The binder, an antibody Fv, covers a largely helical face of large ribosomal subunit protein bL17c, where a hydrophobic patch lies beside a stretch of charged side chains. All structures and binding changes here are computed, and none is measured at the bench.

Target: MIDNGGRFFAMKHGRKIHRLSRPADQRRALLRGLTTQLLKHGRIKTTRAKASAMRKYVDKMITLAKEGSLHKRRQALGFIYEKQIVHALFAEVPERYGDRNGGYTRIIRTLPRRGDNAPMAYIELV

Starting Fv: VH: QVQLVQSGAEVKKPGASVKVSCKASGYTFTGYVINWVRQAPRQGLEWMGMINPDSGTTRYAQKFKDRVTMTRDTSTSTVYMELSSLRSEDTAVYYCARPGGTSVNDTRLAYWGQGTLVTVSS VL: DIVMTQTPLSLSVTPGQPASISCRSSESDVDEDPSLFAYWYLHKPGQPPQLLIYLLSNRASGVPDRFSGSGSGTDFTLKISRVEAEDVGVYYCMQKEKYLSTFGGGTKVEIK

Backbone model:
């Protein structure tokens, strides 16, 4: 199996998605964890595949917090593992991102991981 | 290495205006809201307002909104707070401050400038 | 606008003894519990204010675990389990409502 960071890709609606070599439930749990860690720390280092895959979920959580209703908070609580991170997100986002529509993360490629040469990146909140 | 360096002390007459600067370094200037807080002698801290350096959007405390103007210059990484129609009770140390980081946990006034004393006297 | 009422105005504490400082905010227009947006600062003379507690109960980096925050609704409390000499200064609660920040009146803590 060729692994150019893309062996985790699978076609969905004519476009690639990162499956991360995991069943759907384990992949969702991984993405929830990565999203929680990014919001908690502001910047994390991970594989490029994981950074790309998590980006849309981070954007979705920030969009929920911009809208700020109780219903939207319940949706975020259903995804983000730590309740305190959800409350902090809903407190911060109107101030920080109220003027921005999308583009809430930045991916910065780094050197490949020694050992397996996995493509690595930082993902950080803008 | 985040630094907020403010302009020096000022002495003003009642009715004048003062413009205090806050130069940021050690981080991406447009990435963080800058708040202004003051403390008059023998009084507590008082939030004056904030500016988003990316958009230029401002929010002011109701007490100051008719007299305060906050601006920024992205080319010099500097924010400005101008307070007009000064009164003796505006004598205070004025601080700029920014959030601690980009995590949602570092959301409030963690880095502060050194303060600028503004004295209003006849 | 939120009004923050902070008590006591001053507190004289024997070293090693506990201290407790209370704040009450007026009302909030947000859907969530206002206590979640509470902050505590220490202001020592000649220095800028220092963040101690953010979002009700989280200690800022480098803040000793003898400091703790708690609260519910519009009531917030800062506790110092054992006051030390370096803890002298004026303590402020602060509440954020969306973009707005409002400080309490302050509590001066002294060693007796």
């Amino acid at each position: 199996m060729i692994d150019n960071g893309g062996r985790f890709f699978a076609m969905k609606h004519g476009r690639k998605i990162h499956r991360l070599s995991r069943p759907a439930d384990q992949r969702r749990a991984l993405l929830r964890g990565l999203t929680t860690q990014l919001l908690k720390h502001g910047r994390i280092k991970t594989t490029r595949a994981k950074a790309s895959a998590m980006r849309k979920y981070v954007d979705k959580m920030i969009t929920l917090a911009k809208e700020g209703s109780l219903h939207k908070r319940r949706q975020a609580l259903g995804f983000i593992y730590e309740k305190q991170i959800v409350h902090a997100l809903f407190a911060e986002v109107p101030e920080r991102y109220g003027d921005r529509n999308g583009g809430y993360t930045r991916i910065i490629r780094t050197l490949p991981r020694r050992g397996d040469n996995a493509p690595m990146a930082y993902i950080e909140l803008v | 290495q985040v630094q907020l360096v403010q302009s020096g002390a000022e002495v003003k007459k009642p009715g004048a205006s003062v413009k205090v600067s806050c130069k940021a370094s050690g981080y991406t200037f447009t990435g963080y809201v800058i708040n202004w807080v003051r403390q008059a002698p023998r009084q507590g801290l008082e939030w004056m307002g904030m500016i988003n350096p990316d958009s230029g959007t401002t929010r002011y405390a109701q007490k100051f909104k008719d007299r305060v103007t906050m601006t920024r210059d992205t080319s010099t990484s500097t924010v400005y707070m101008e307070l007009s129609s000064l009164r003796s009770e505006d004598t205070a140390v004025y601080y700029c401050a920014r959030p601690g980081g980009t995590s949602v946990n570092d959301t409030r006034l963690a880095y502060w400038g050194q303060g600028t004393l503004v004295t209003v006297s006849s | 606008d939120i009004v923050m009422t902070q008590t006591p105005l001053s507190l004289s504490v024997t070293p090693g003894q506990p201290a407790s400082i209370s704040c009450r905010s007026s009302e909030s227009d947000v859907d969530e519990d206002p206590s979640l947006f509470a902050y505590w600062y220490l202001h020592k003379p000649g220095q800028p204010p220092q963040l101690l507690i953010y979002l009700l109960s989280n200690r800022a980096s480098g803040v000793p675990d003898r400091f703790s925050g708690s609260g519910s609704g519009t009531d917030f409390t800062l506790k110092i389990s054992r006051v030390e000499a370096e803890d002298v200064g004026v303590y402020y609660c602060m509440q954020k409502e969306k973009y707005l920040s409002t400080f309490g009146g302050g509590t001066k803590v002294e060693i007796k």

Numbering is sequential along each chain. Binder residues are marked VH or VL, and unmarked residues belong to the target.

## VH S55H+T57R

In CDR-H2, VH S55 and VH T57 both hydrogen-bond to D99. Introducing S55H+T57R into VH greatly raises predicted affinity, and this mutant becomes the parent. The arginine forms a salt bridge with D99, while the histidine has no stable partner. Elsewhere, VH T102 gains L125 and several VH contacts with E95 disappear. Charge pairing plausibly helps, but this mutant cannot separate the two substitutions.

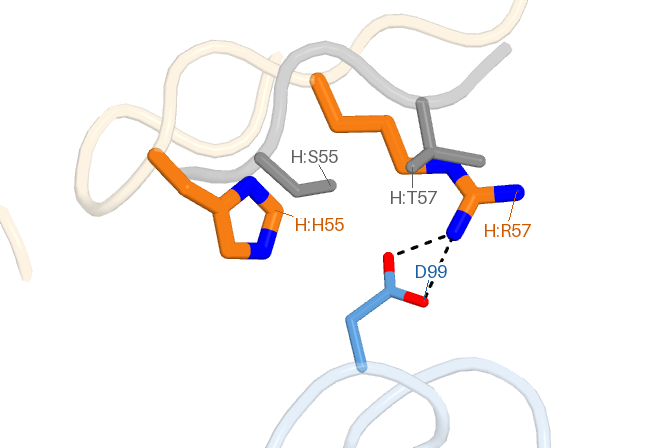
VH S55H+T57R beside D99, with old side chains gray, new ones orange and target residues blue. The close-ups each come from a single predicted structure, whose polar contacts are dashed; some don't hold up in repeat predictions, and the text doesn't count them.

## VH T102Y

VH T102, in CDR-H3, hydrogen-bonds to the backbones of G42 and L125, and through its own backbone to R96. In the model, VH T102Y appears highly detrimental to binding. No reliable complex emerges, perhaps because a ring cannot fit where threonine sits against the target's main chain.

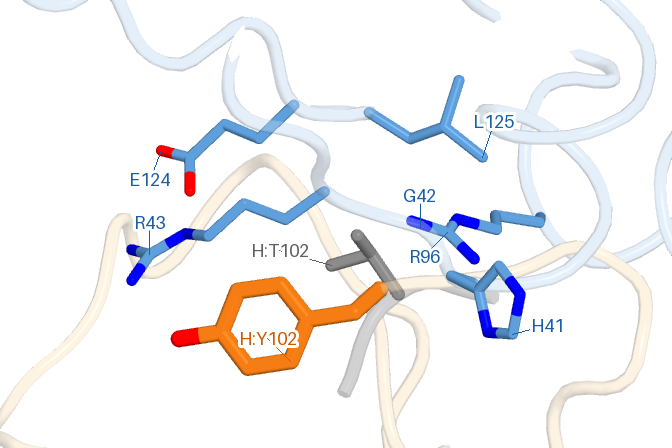
VH T102Y among G42, R96 and L125.

## VH V33F

VH V33, in CDR-H1, makes no lasting contact in this parent. The computed verdict on VH V33F is sharply reduced binding. The Fv cannot be placed with confidence. Added bulk may disturb the neighbouring loops in this background, though the contacts offer no explanation.

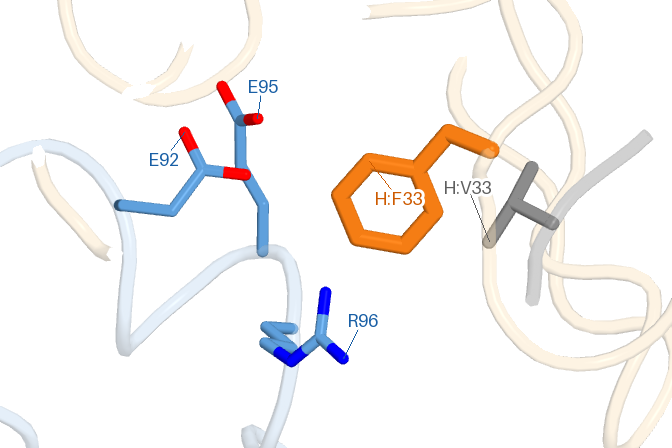
VH V33F near E92, E95 and R96.

## VH R57L+S103R + VL E32M

VH R57 pairs with D99 and VL E32 with R73, while VH S103 rests on H41 and hydrogen-bonds to the backbones of L39 and K40. Introducing these substitutions lowers predicted affinity steeply, leaving no dependable pose. They remove two charges and a small hydroxyl side chain together, so any could be responsible.

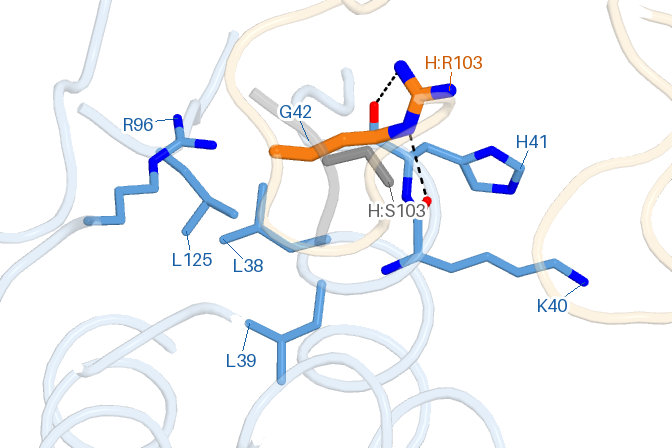
VH S103R with L39, K40, H41 and R96.

## VH N105D+D106N + VL Y99L

VH N105 grazes L39, K40, I85 and A88, VH D106 lies against the like-charged E92, and VL Y99 leans on E95. The combination appears inconsequential for predicted binding, so the parent stays. The Fv shifts, with VL L99 against E92 and E95. New contacts, including VH R108 to the K40 backbone, may offset losses such as the salt bridge from VH D54 to R100.

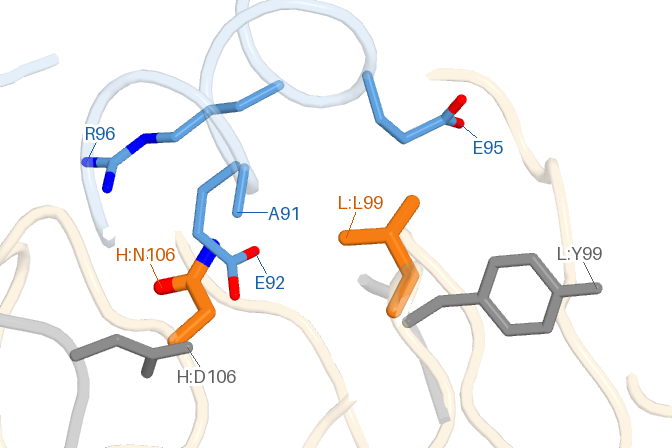
VH D106N and VL Y99L near E92 and E95, with the parent laid onto the new pose.

## VH H55S

VH H55, which has no steady partner, returns to serine. The verdict on VH H55S is much weaker predicted binding. The serine only brushes D99, and VH R108 gains a salt bridge to E92. Histidine therefore matters alongside VH R57, for reasons the contacts do not reveal.

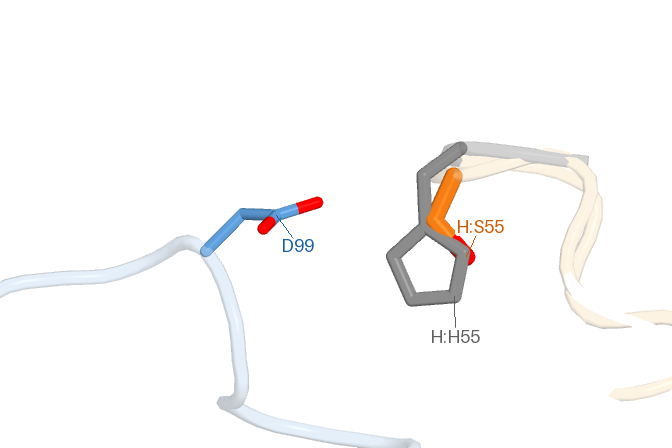
VH H55S beside D99, with the parent laid onto the new pose.

## VH T102L+S103L+V104D

VH T102 and VH S103 hold the target's main chain, while VH V104 pairs backbones with L39 and nestles against L39, A88 and L89. Introducing all three substitutions greatly lowers modelled affinity. No convincing pose remains, plausibly because both hydroxyls go and a carboxylate faces the hydrophobic patch.

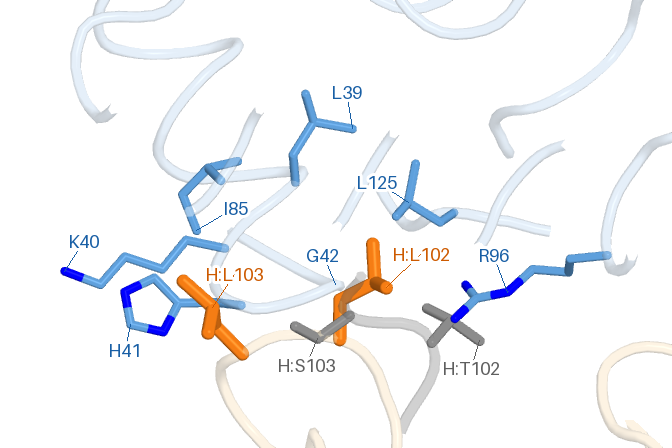
VH T102L+S103L laid onto the parent's pose, near L39, K40, G42 and L125.

## VH D106H

VH D106 presses against E92, acid against acid. VH D106H appears strongly detrimental to predicted binding, and the placement becomes uncertain. Since asparagine is tolerated here in combination, the imidazole's size or shape is a likelier cause than the lost charge.

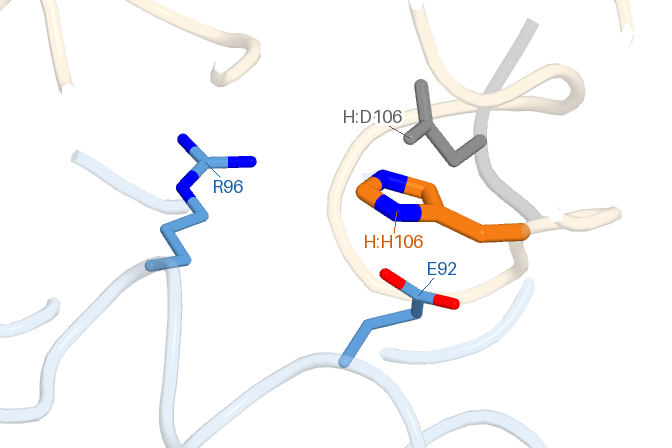
VH D106H beside E92 and R96.

## VL Y99H

VL Y99, in CDR-L3, lies against E95. The model's verdict on VL Y99H is greatly reduced binding. The histidine hydrogen-bonds to E92 instead, and the Fv shifts. Leucine keeps the E95 contact in the earlier combination, so losing that packing may cost more than the new bond returns.

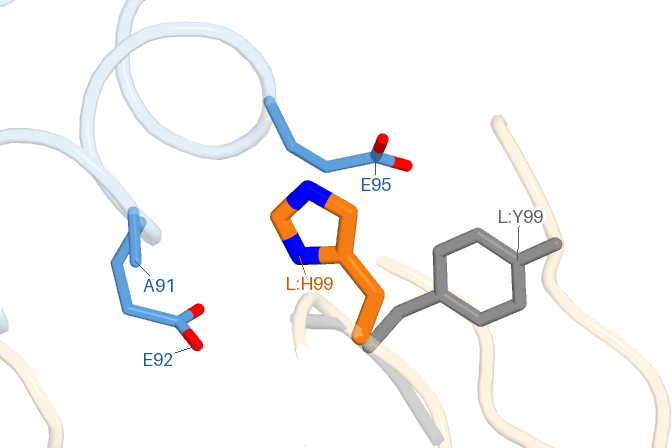
VL Y99H near A91, E92 and E95, with the parent laid onto the new pose.

## VH G31D

VH G31, in CDR-H1, has no persistent contact. Introducing G31D into VH raises predicted affinity, and this mutant becomes the parent. The aspartate forms a salt bridge with R106 and touches V126, which apparently outweighs having E124 nearby. VH M50 also settles against E95, and VH H55 against D99.

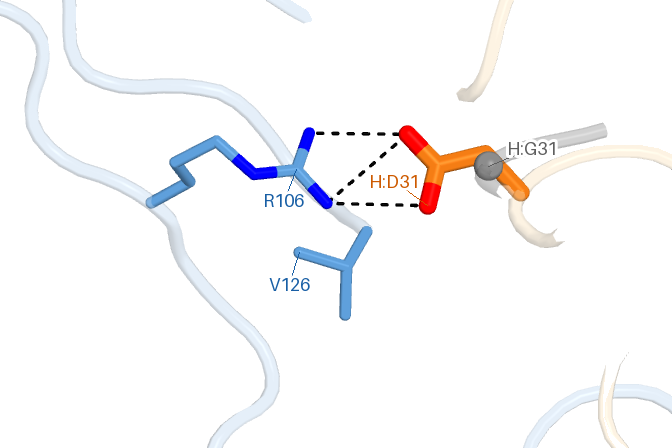
VH G31D with R106 and V126.

## VH T28I+V33F+N105L

VH T28 skims R106, VH V33 has no stable contact, and VH N105 only grazes the surface around I85. VH T28I+V33F+N105L appears beneficial to modelled binding and is carried forward. The isoleucine now packs against R106, the phenylalanine against E95 and R96, and the leucine against I85. Better filling of loose spots is a reasonable reading, though no single substitution can take the credit. VH V33F alone is damaging in the earlier parent, so its effect probably depends on its companions or on VH D31.

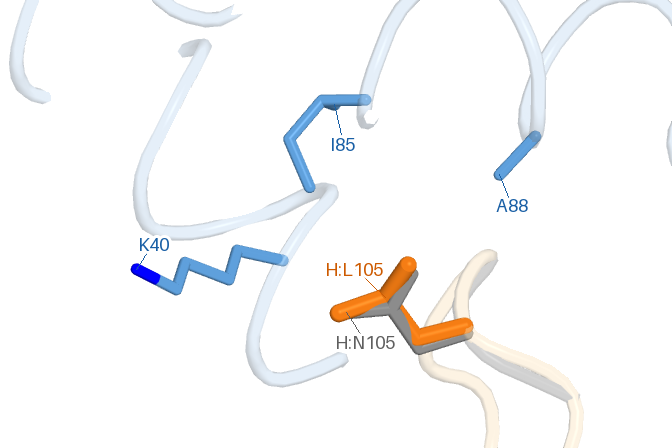
VH N105L near K40, I85 and A88.

## VH V104L

VH V104 sits against L39, A88 and L89. The verdict on VH V104L is a large predicted loss of binding. Leucine keeps the backbone bond to L39 but trades A88 for L125, and VH S103 loses its own bond to L39. The longer side chain seems to nudge the loop out of a close fit.

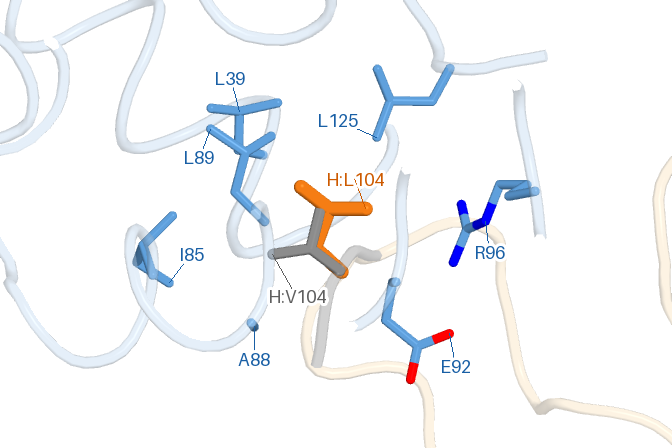
VH V104L among L39, A88, L89 and L125.

## VH I28Y+H55R+S103L

VH I28 rests on R106, VH H55 on D99, and VH S103 bonds to the L39 and K40 backbones. Introducing this set sharply lowers expected affinity, with no trustworthy pose. The lost serine hydroxyl is a suspect, but it is not tested alone.

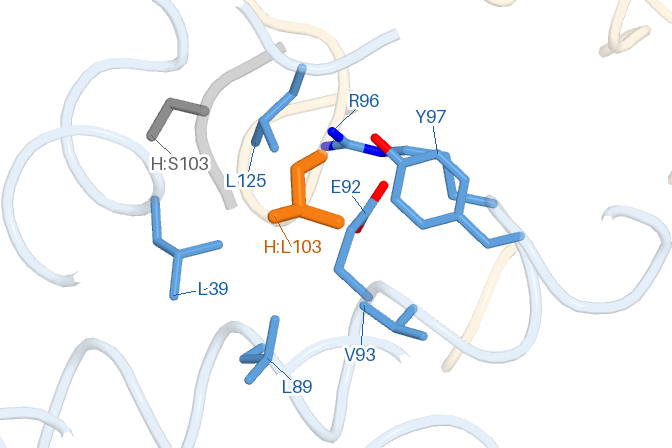
VH S103L laid onto the parent's pose, near L39, L89 and R96.

## VH D31Y+R59H+S103L

VH D31 pairs with R106 and VH R59 with E95, while VH S103 holds the backbone beside H41. The trio appears very detrimental to computed binding. The model finds no secure arrangement, as might follow from giving up two salt bridges along with the serine.

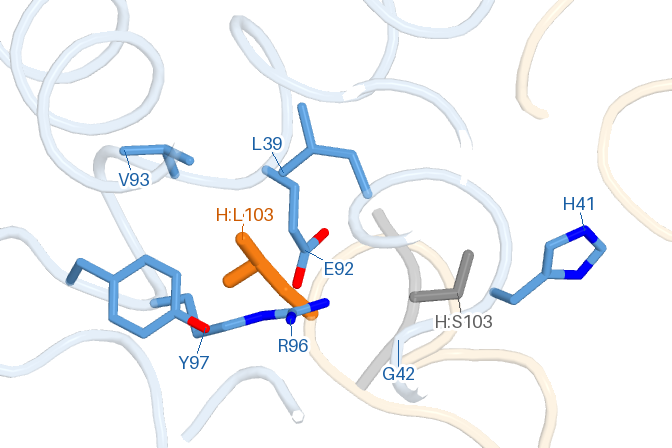
VH S103L laid onto the parent's pose, near L39, H41 and R96.

## VH D31Y+V104Q + VL Y99L

VH D31 engages R106, VH V104 the hydrophobic patch, and VL Y99 the side of E95. The predicted verdict is severely reduced binding, with the docking unresolved. VL Y99L is tolerated in an earlier combination, so suspicion falls more on the lost salt bridge and on a polar amide replacing valine.

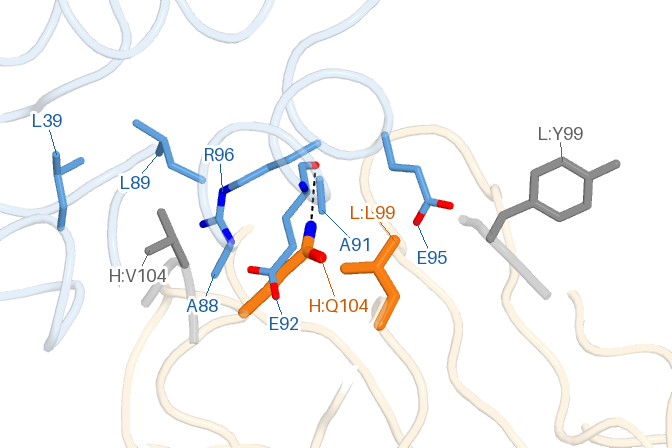
VH V104Q and VL Y99L with L39, A88, L89 and E95.

## What the target wants

The best design is VH T28I+G31D+V33F+S55H+T57R+N105L with VL unchanged. Its interface is confidently modelled, and its predicted binding is far better than that of the starting Fv.

Final Fv: VH: QVQLVQSGAEVKKPGASVKVSCKASGYIFTDYFINWVRQAPRQGLEWMGMINPDHGRTRYAQKFKDRVTMTRDTSTSTVYMELSSLRSEDTAVYYCARPGGTSVLDTRLAYWGQGTLVTVSS VL: DIVMTQTPLSLSVTPGQPASISCRSSESDVDEDPSLFAYWYLHKPGQPPQLLIYLLSNRASGVPDRFSGSGSGTDFTLKISRVEAEDVGVYYCMQKEKYLSTFGGGTKVEIK

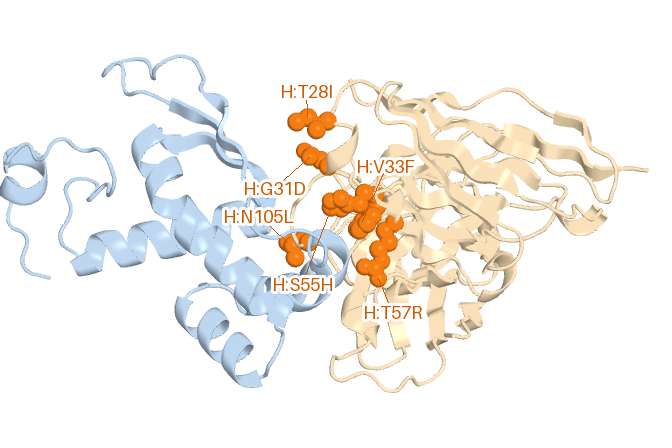
The final complex, with the target pale blue, the binder pale orange and side chains that differ from the start as orange spheres.

The predictions favor a compact CDR-H3 core: small hydroxyl side chains at VH 102 and VH 103 to bond with the target's backbone, and valine at VH 104 against L39, A88 and L89. Around it they favor complementary charges, with VH D31 facing R106, VH D54 facing R100, VH R57 facing D99, VH R59 facing E95, VL E32 facing R73 and VL K96 facing E92, although only the first is tested alone. They also favor histidine at VH 55, tyrosine at VL 99 against E95 and, as a set, hydrophobic side chains at VH 28, 33 and 105.

They disfavor bulk at VH 102 to 104, polarity at VH 104, histidine at VH 106 or VL 99, and phenylalanine at VH 33 without the accompanying changes.